Fitting a nanobody to the bacterial ribonuclease P protein

A site that mixes exposed hydrophobic side chains with amides and positive charges poses a double problem: a binder must cover the greasy surface while finding partners for the polar groups it takes out of water. The bacterial ribonuclease P protein component presented such a site, spread across helices, strands and loops. All structures and changes in binding described here came from computation, and none was measured.

Target sequence: MKLHKEFQYVYNKGKNQHSQSVVLFFLPQPGVRKVGFTATKKLGNAVKRNRAKRRLRALFCEYSDSFKDGTYVFVAKAAIFDAPFEKLTNDFNKVLSRAKTLT

Starting nanobody: ELQLVESGGGLVQAGGSLTVSCAASGDISHINWMGWSRQAPGKERELVAEIGNDGEIYYADTVKGRFTISRDNAKNTLYLQMNSLKPEDTAMYYCAALAGKYIEDFDEHWGQGTQVTVSG

Residues are numbered sequentially along each chain, without an antibody numbering scheme. In the starting model, the binder's CDR3 loop lay across target Y11, V23 and F25 and reached target K42 and K77, while CDR1 and CDR2 met the target strand carrying N16, Q17 and H18. Each variant was made by editing the reference, meaning the best design so far, and was compared with it.

1. The predicted binding verdict on G100->H in CDR3 was that it worsened. The glycine backbone had hydrogen-bonded to target Y11, but the histidine variant could not be placed reliably on the target. A lack of room for a side chain, or a need for glycine's flexibility, is plausible, though there were no trustworthy new contacts to confirm either. The starting design remained the reference.

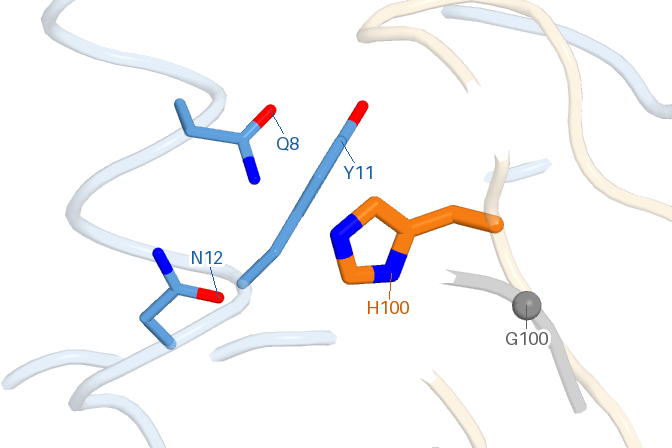
G100->H beside target Q8, Y11 and N12, with the old residue in gray, the new side chain in orange and target residues in blue. These views use one predicted model apiece and draw its polar contacts as dashes; the description keeps to bonds found in a majority of the models.

2. Had E104->Y been adopted in CDR3, the target would have been held about as tightly, by prediction. Glutamate had hydrogen-bonded to target H4 and, backbone to backbone, to target K41, whereas tyrosine simply rested against H4. Ring packing may have compensated for the lost polar contacts. The edit was not kept.

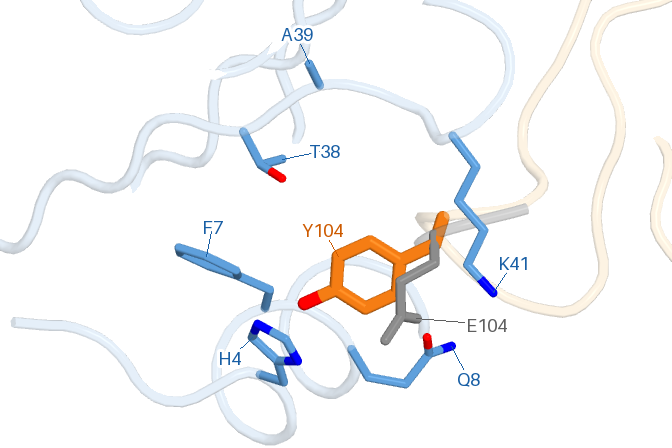
E104->Y with target H4, Q8 and K41.

3. As a variant of the reference, E56->R in CDR2 was predicted to be a far stronger binder. Arginine preserved the hydrogen bond to target Q17 and added one to the backbone of target N16, while binder F106 gained a main-chain bond with target K41. Arginine can donate hydrogen bonds to a backbone carbonyl, which a charged glutamate cannot, and this probably suited the target strand. The variant became the reference.

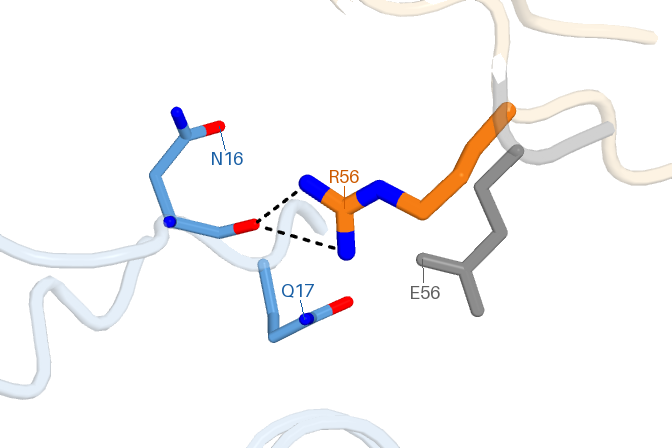
E56->R beside target N16 and Q17.

4. For N32->K/E104->R/F106->I, the computed verdict was improved binding. In CDR1, asparagine had only grazed target N16 and F25, whereas the longer lysine lay against target Y11. In CDR3, R104 still leaned on target H4 but lacked the hydrogen bond. Binder I106 retained target Y11, F25 and the K41 backbone bond while giving up V23 and V75. Elsewhere, binder L98 took up target V23, and binder E108 settled against target K77. No single edit could be credited, and all three were carried forward.

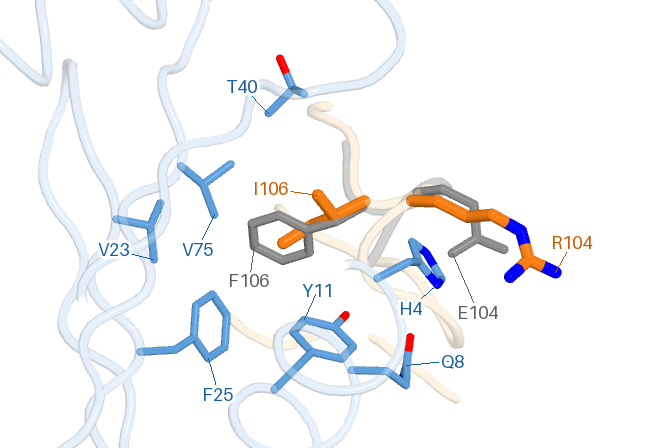
F106->I and E104->R among target H4, Y11, V23, F25 and V75.

5. With G52->S/I103->L adopted, the target was expected to be held more tightly. In CDR2, serine brushed target N16, where glycine had made no lasting contact. In CDR3, leucine kept target F7, Y11, T38 and the backbone bond to Q8, trading packing against Q8 for L3 and V73. Binder N53 and the K32 backbone gained hydrogen bonds to target N16, although binder E50 lost its bond to target H18 and binder R56 came near the like-charged target K15. Either better hydrophobic filling or the new polar network could explain the gain. The pair entered the reference.

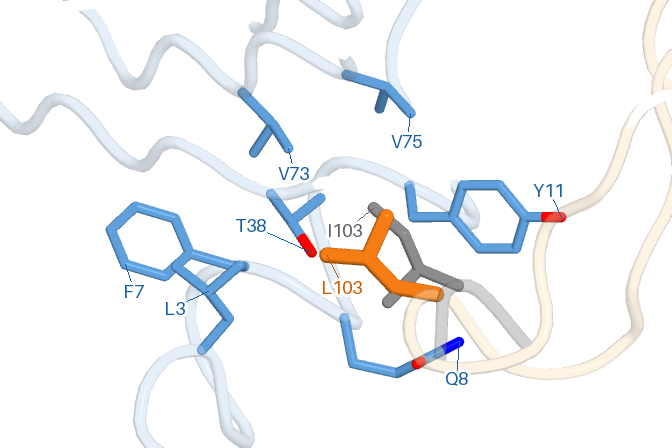
I103->L among target L3, F7, Y11, T38 and V73.

6. Relative to that reference, W33->Q/R56->N/L103->I was modelled as a far weaker binder. In CDR1, Q33 still touched target H18, but binder N56 lost arginine's hydrogen bonds to target N16 and Q17, and binder I103 no longer reached target L3 or F7. The salt bridge from binder E108 to target K77 also vanished. With all three loops altered, the loss could not be assigned to one edit, and the set was dropped.

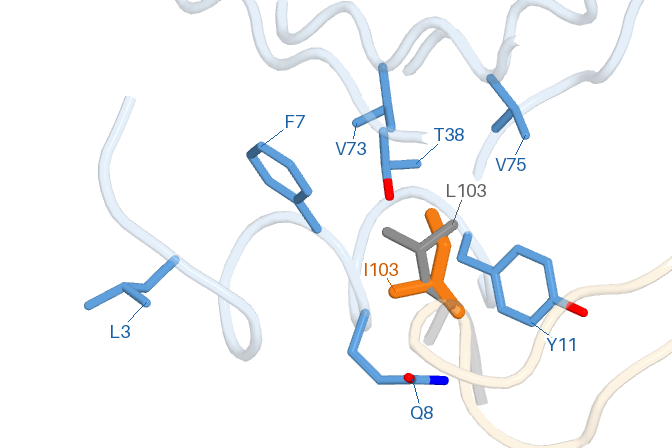
L103->I among target L3, F7, Q8, Y11 and V73.

7. The verdict on D54->R in CDR2 was much worse predicted binding. Aspartate had scarcely met target K15, while arginine found a hydrogen bond to the backbone of target K13. However, binder R56 lost its contact with target K15 and its bond to the target N16 backbone. Another positive charge among these lysines may have displaced the more useful arginine. D54 stayed.

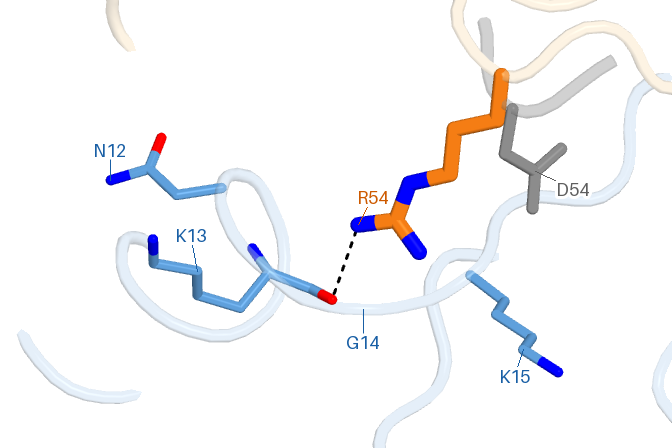
D54->R alongside target N12, K13, G14 and K15.

8. Had R56->M/I106->L been adopted, the modelled hold on the target would have been far weaker. Methionine lay against target L102 and made none of arginine's bonds to target N16 and Q17. Binder L106 still covered target Y11 and F25, but lost V75, and its backbone bonded to target T40 instead of K41. Either the missing donors or the different branching could have been costly, and neither edit was retained.

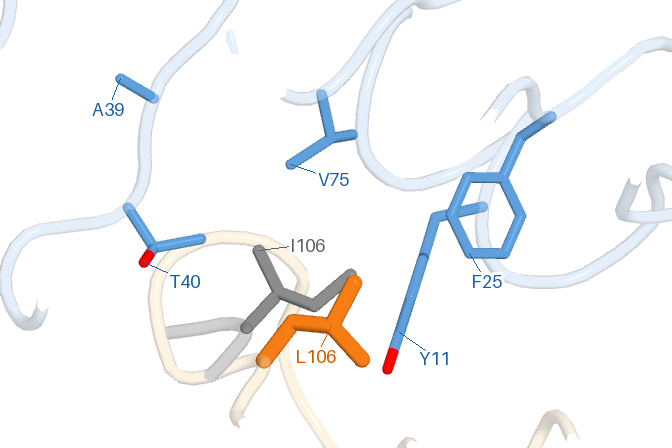
I106->L with target Y11, F25, T40 and V75.

9. As a variant of the reference, Y58->N in CDR2 was predicted to be about equally effective. Asparagine maintained contact with target R98 but lost tyrosine's hydrogen bond to target Q17. That bond apparently contributed little, as often happens when water can replace a partner. The reference was unchanged.

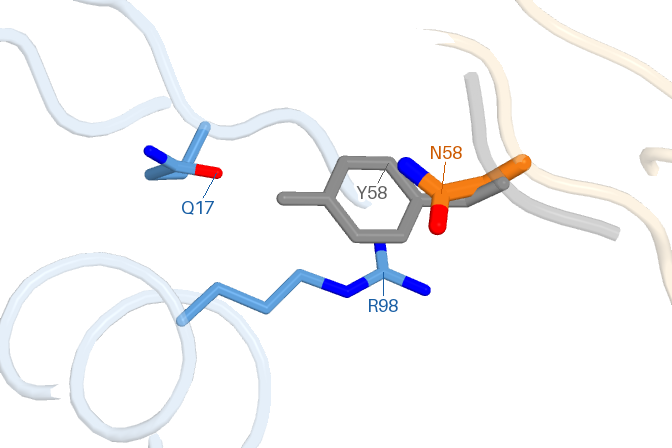
Y58->N beside target Q17 and R98.

10. For K32->I/W33->Y/R56->E, the computed verdict was worsened binding. Binder I32 packed against target Y11, N16 and F25 without the hydrogen bonds that K32 had made. Binder Y33 kept target H18, and added contact with V23 and a hydrogen bond to K77. Binder E56 held target Q17 but not the N16 backbone, and binder N53 also released N16. Loss of the network around target N16 is a likely explanation, though the edits were not separated. All were discarded.

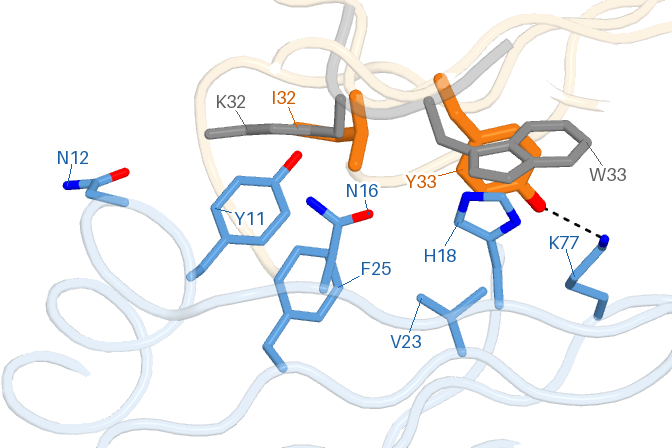
K32->I and W33->Y with target Y11, N16, H18, F25 and K77.

11. Adopting E50->R/Y58->L/Y102->W would have left the target far more weakly held, according to the prediction. In CDR2, E50 had formed a salt bridge with target R98, whereas arginine lay against target H18. Binder L58 still touched target R98, and W102 in CDR3 still touched target Q8, but binder positions 56 and 58 lost their bonds to target Q17. Reversing a charge near a target arginine is a reasonable suspect, although it was not tested alone. The reference stood.

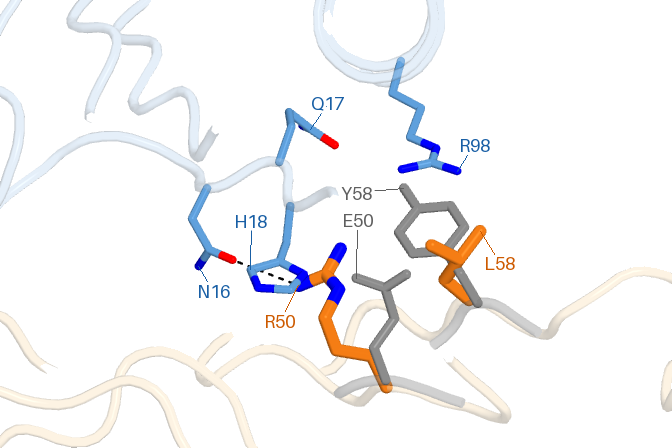
E50->R and Y58->L with target N16, Q17, H18 and R98.

12. Compared with the reference, Y58->T/I106->V was computed to bind about as well. Threonine lost the bond to target Q17 and only skimmed target R98. Valine gave up target F25 and V75 but preserved the packing against Y11 and the backbone bond with K41, suggesting that these were the more valuable contacts at binder position 106. The pair was not carried forward.

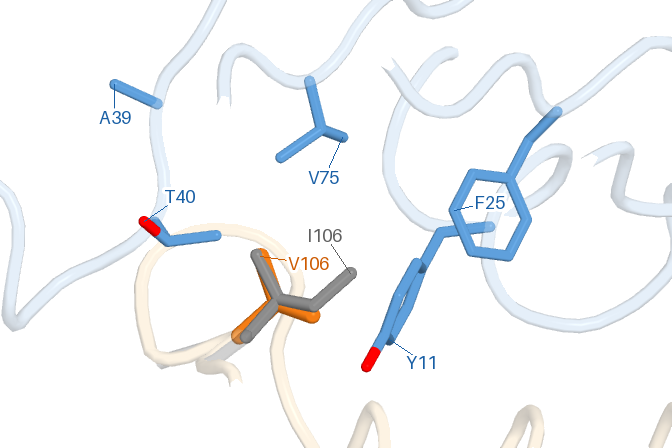
I106->V near target Y11, F25 and V75.

13. The predicted verdict on E108->D in CDR3 was a large loss of binding. Aspartate kept the salt bridge with target K77, but the residue's backbone bond to target K42 disappeared. Binder L98 and L103 also lost target F25 and V73 respectively, and binder N53 released target N16. Reaching the same lysine with a side chain one carbon shorter may have pulled the loop out of position. E108 was retained.

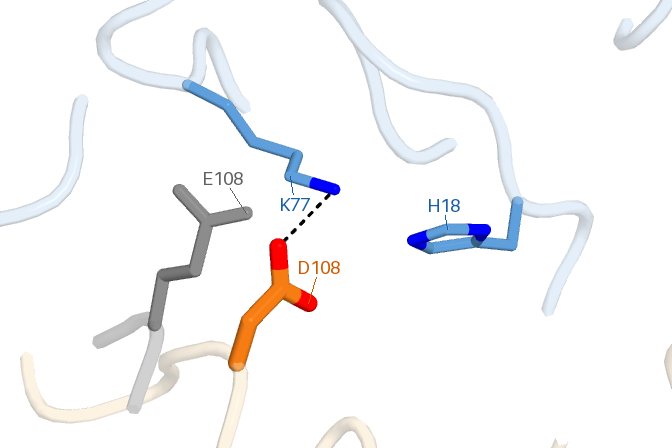
E108->D beside target H18 and K77.

14. Had Y58->D been adopted, the expected grip on the target would have been about the same. Aspartate replaced tyrosine's packing against target R98 with a salt bridge and gave up the bond to target Q17, while binder D54 paired with target K15. The new ion pairs brought no clear benefit, perhaps because they only repaid the cost of shedding water. The reference kept Y58.

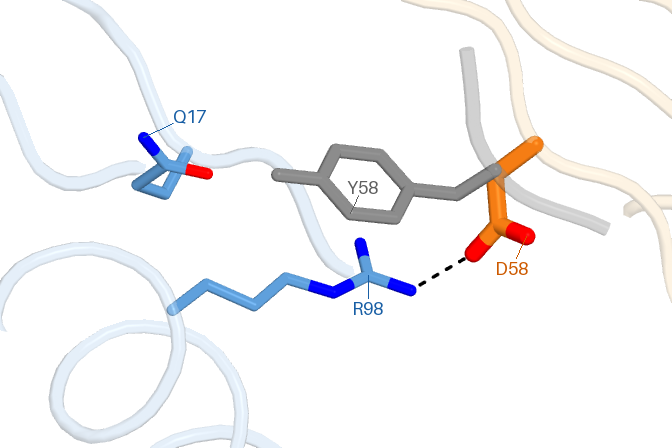
Y58->D beside target Q17 and R98.

15. As a variant of the reference, R56->L was a weaker binder in the prediction. Leucine made only glancing contact with target Q17, losing the hydrogen bonds to that residue and to the target N16 backbone. Binder N53 also let go of N16. This isolated edit supported the inference that position 56 needed a long hydrogen-bond donor, for which hydrophobic bulk was no substitute. Arginine stayed.

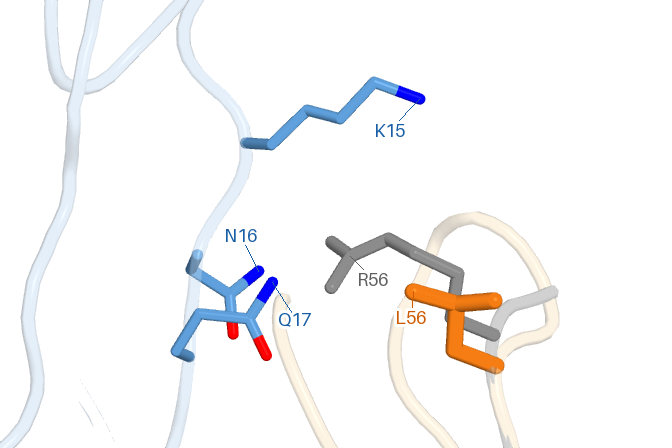
R56->L alongside target K15, N16 and Q17.

16. For I106->W, the modelled verdict was far worse binding. Isoleucine had nestled against target Y11, F25 and V75 while its backbone bonded to target K41. The tryptophan variant yielded no dependable binding arrangement, so its contacts could not explain the result, though its double ring may have been too large for the space. The edit was rejected.

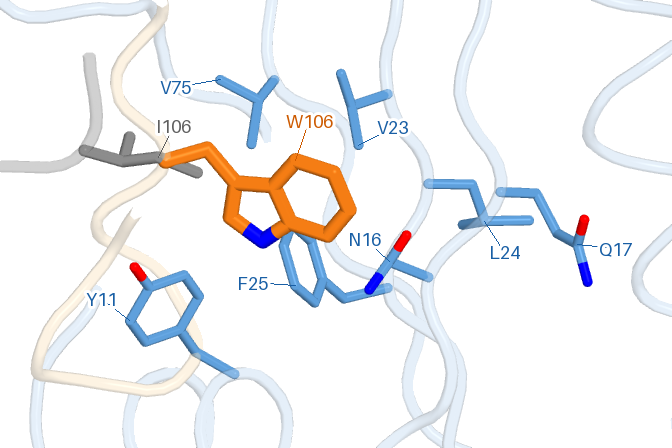
I106->W, laid onto the earlier design's pose, among target Y11, V23, F25 and V75.

17. With Y58->A/D107->N in place, the target was predicted to be held about equally tightly. Alanine lost the bond to target Q17 and hardly reached target R98. In CDR3, asparagine reproduced aspartate's packing against target K41 and K42 and its bond to the K42 backbone. A negative charge at binder position 107 therefore seemed dispensable in this pairing, despite the neighbouring lysines. The reference did not change.

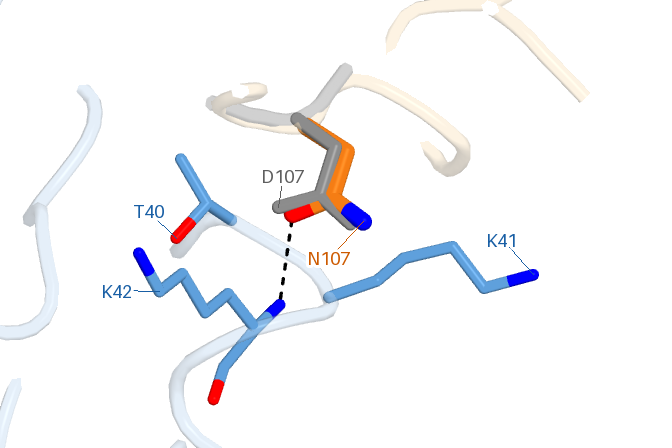
D107->N beside target T40, K41 and K42.

18. Set against the reference, W33->L was computed to be a far weaker binder. Leucine still met target H18 and added target V23. However, binder K32 and N53 lost their bonds to target N16, and binder E50 exchanged its salt bridge with target R98 for contacts with target H18. The broad tryptophan ring may have braced the surrounding polar network as well as covering the histidine. W33 remained.

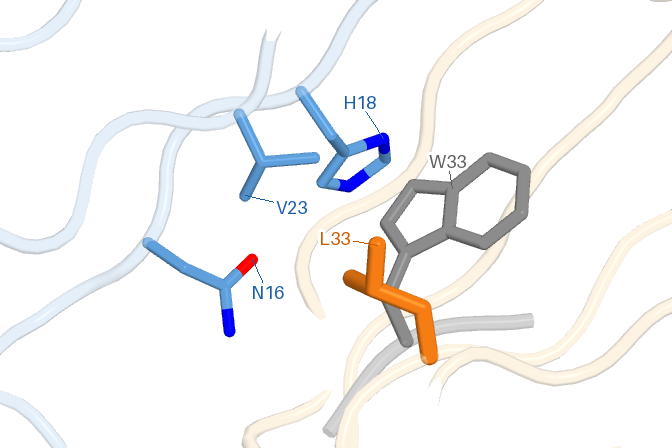
W33->L with target N16, H18 and V23.

19. The verdict on Y102->V/I106->F was roughly steady predicted binding. Valine touched target Q8 as tyrosine had, and phenylalanine added target V23 to isoleucine's contacts. Meanwhile, binder L98 shifted from target V23 and F25 to H18, and binder K101 lost its backbone bond to target Q8. Gains and losses may have cancelled, and the pair was not adopted.

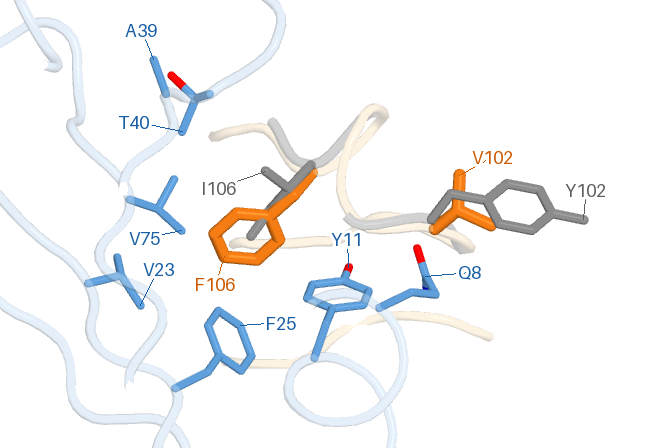
I106->F and Y102->V among target Q8, Y11, V23, F25 and V75.

The best design overall was variant 5, which carried N32->K/G52->S/E56->R/I103->L/E104->R/F106->I. It was predicted to bind far better than the starting nanobody, and its interface was modelled with confidence.

Final sequence: ELQLVESGGGLVQAGGSLTVSCAASGDISHIKWMGWSRQAPGKERELVAEISNDGRIYYADTVKGRFTISRDNAKNTLYLQMNSLKPEDTAMYYCAALAGKYLRDIDEHWGQGTQVTVSG

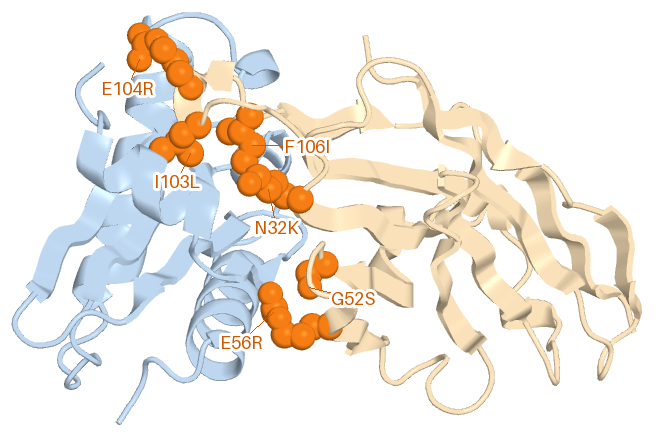
The whole final complex, with the target in pale blue, the binder in pale orange and side chains that differ from the start as orange spheres.

Along the target strand from K15 to H18, the predictions favored well-placed hydrogen bonds. Arginine at binder position 56 had the clearest support, outperforming both glutamate and leucine in single edits. Binder W33 was strongly preferred to leucine over target H18. In the best model, binder K32 and N53 bonded to target N16 and binder E50 paired with target R98, although their separate contributions were not established.

On the hydrophobic surface around target F7, Y11 and F25, the predictions favored nonpolar side chains on a CDR3 secured through its backbone. The best combination used binder G100, L103 and I106, with the full length of E108 reaching target K77. Valine and phenylalanine were tolerated at binder position 106 in paired edits, while leucine appeared only in a much poorer pair. Binder positions 58, 102, 104 and 107 accepted substitutions with little predicted effect.

The changes that the predictions argued against were histidine at binder position 100, tryptophan at 106, arginine at 54, aspartate at 108, and replacement of W33 or R56. Simply matching charges or adding a local contact was a poor guide to predicted binding, because several poorer variants kept or gained a contact at the edited position while losing others around it.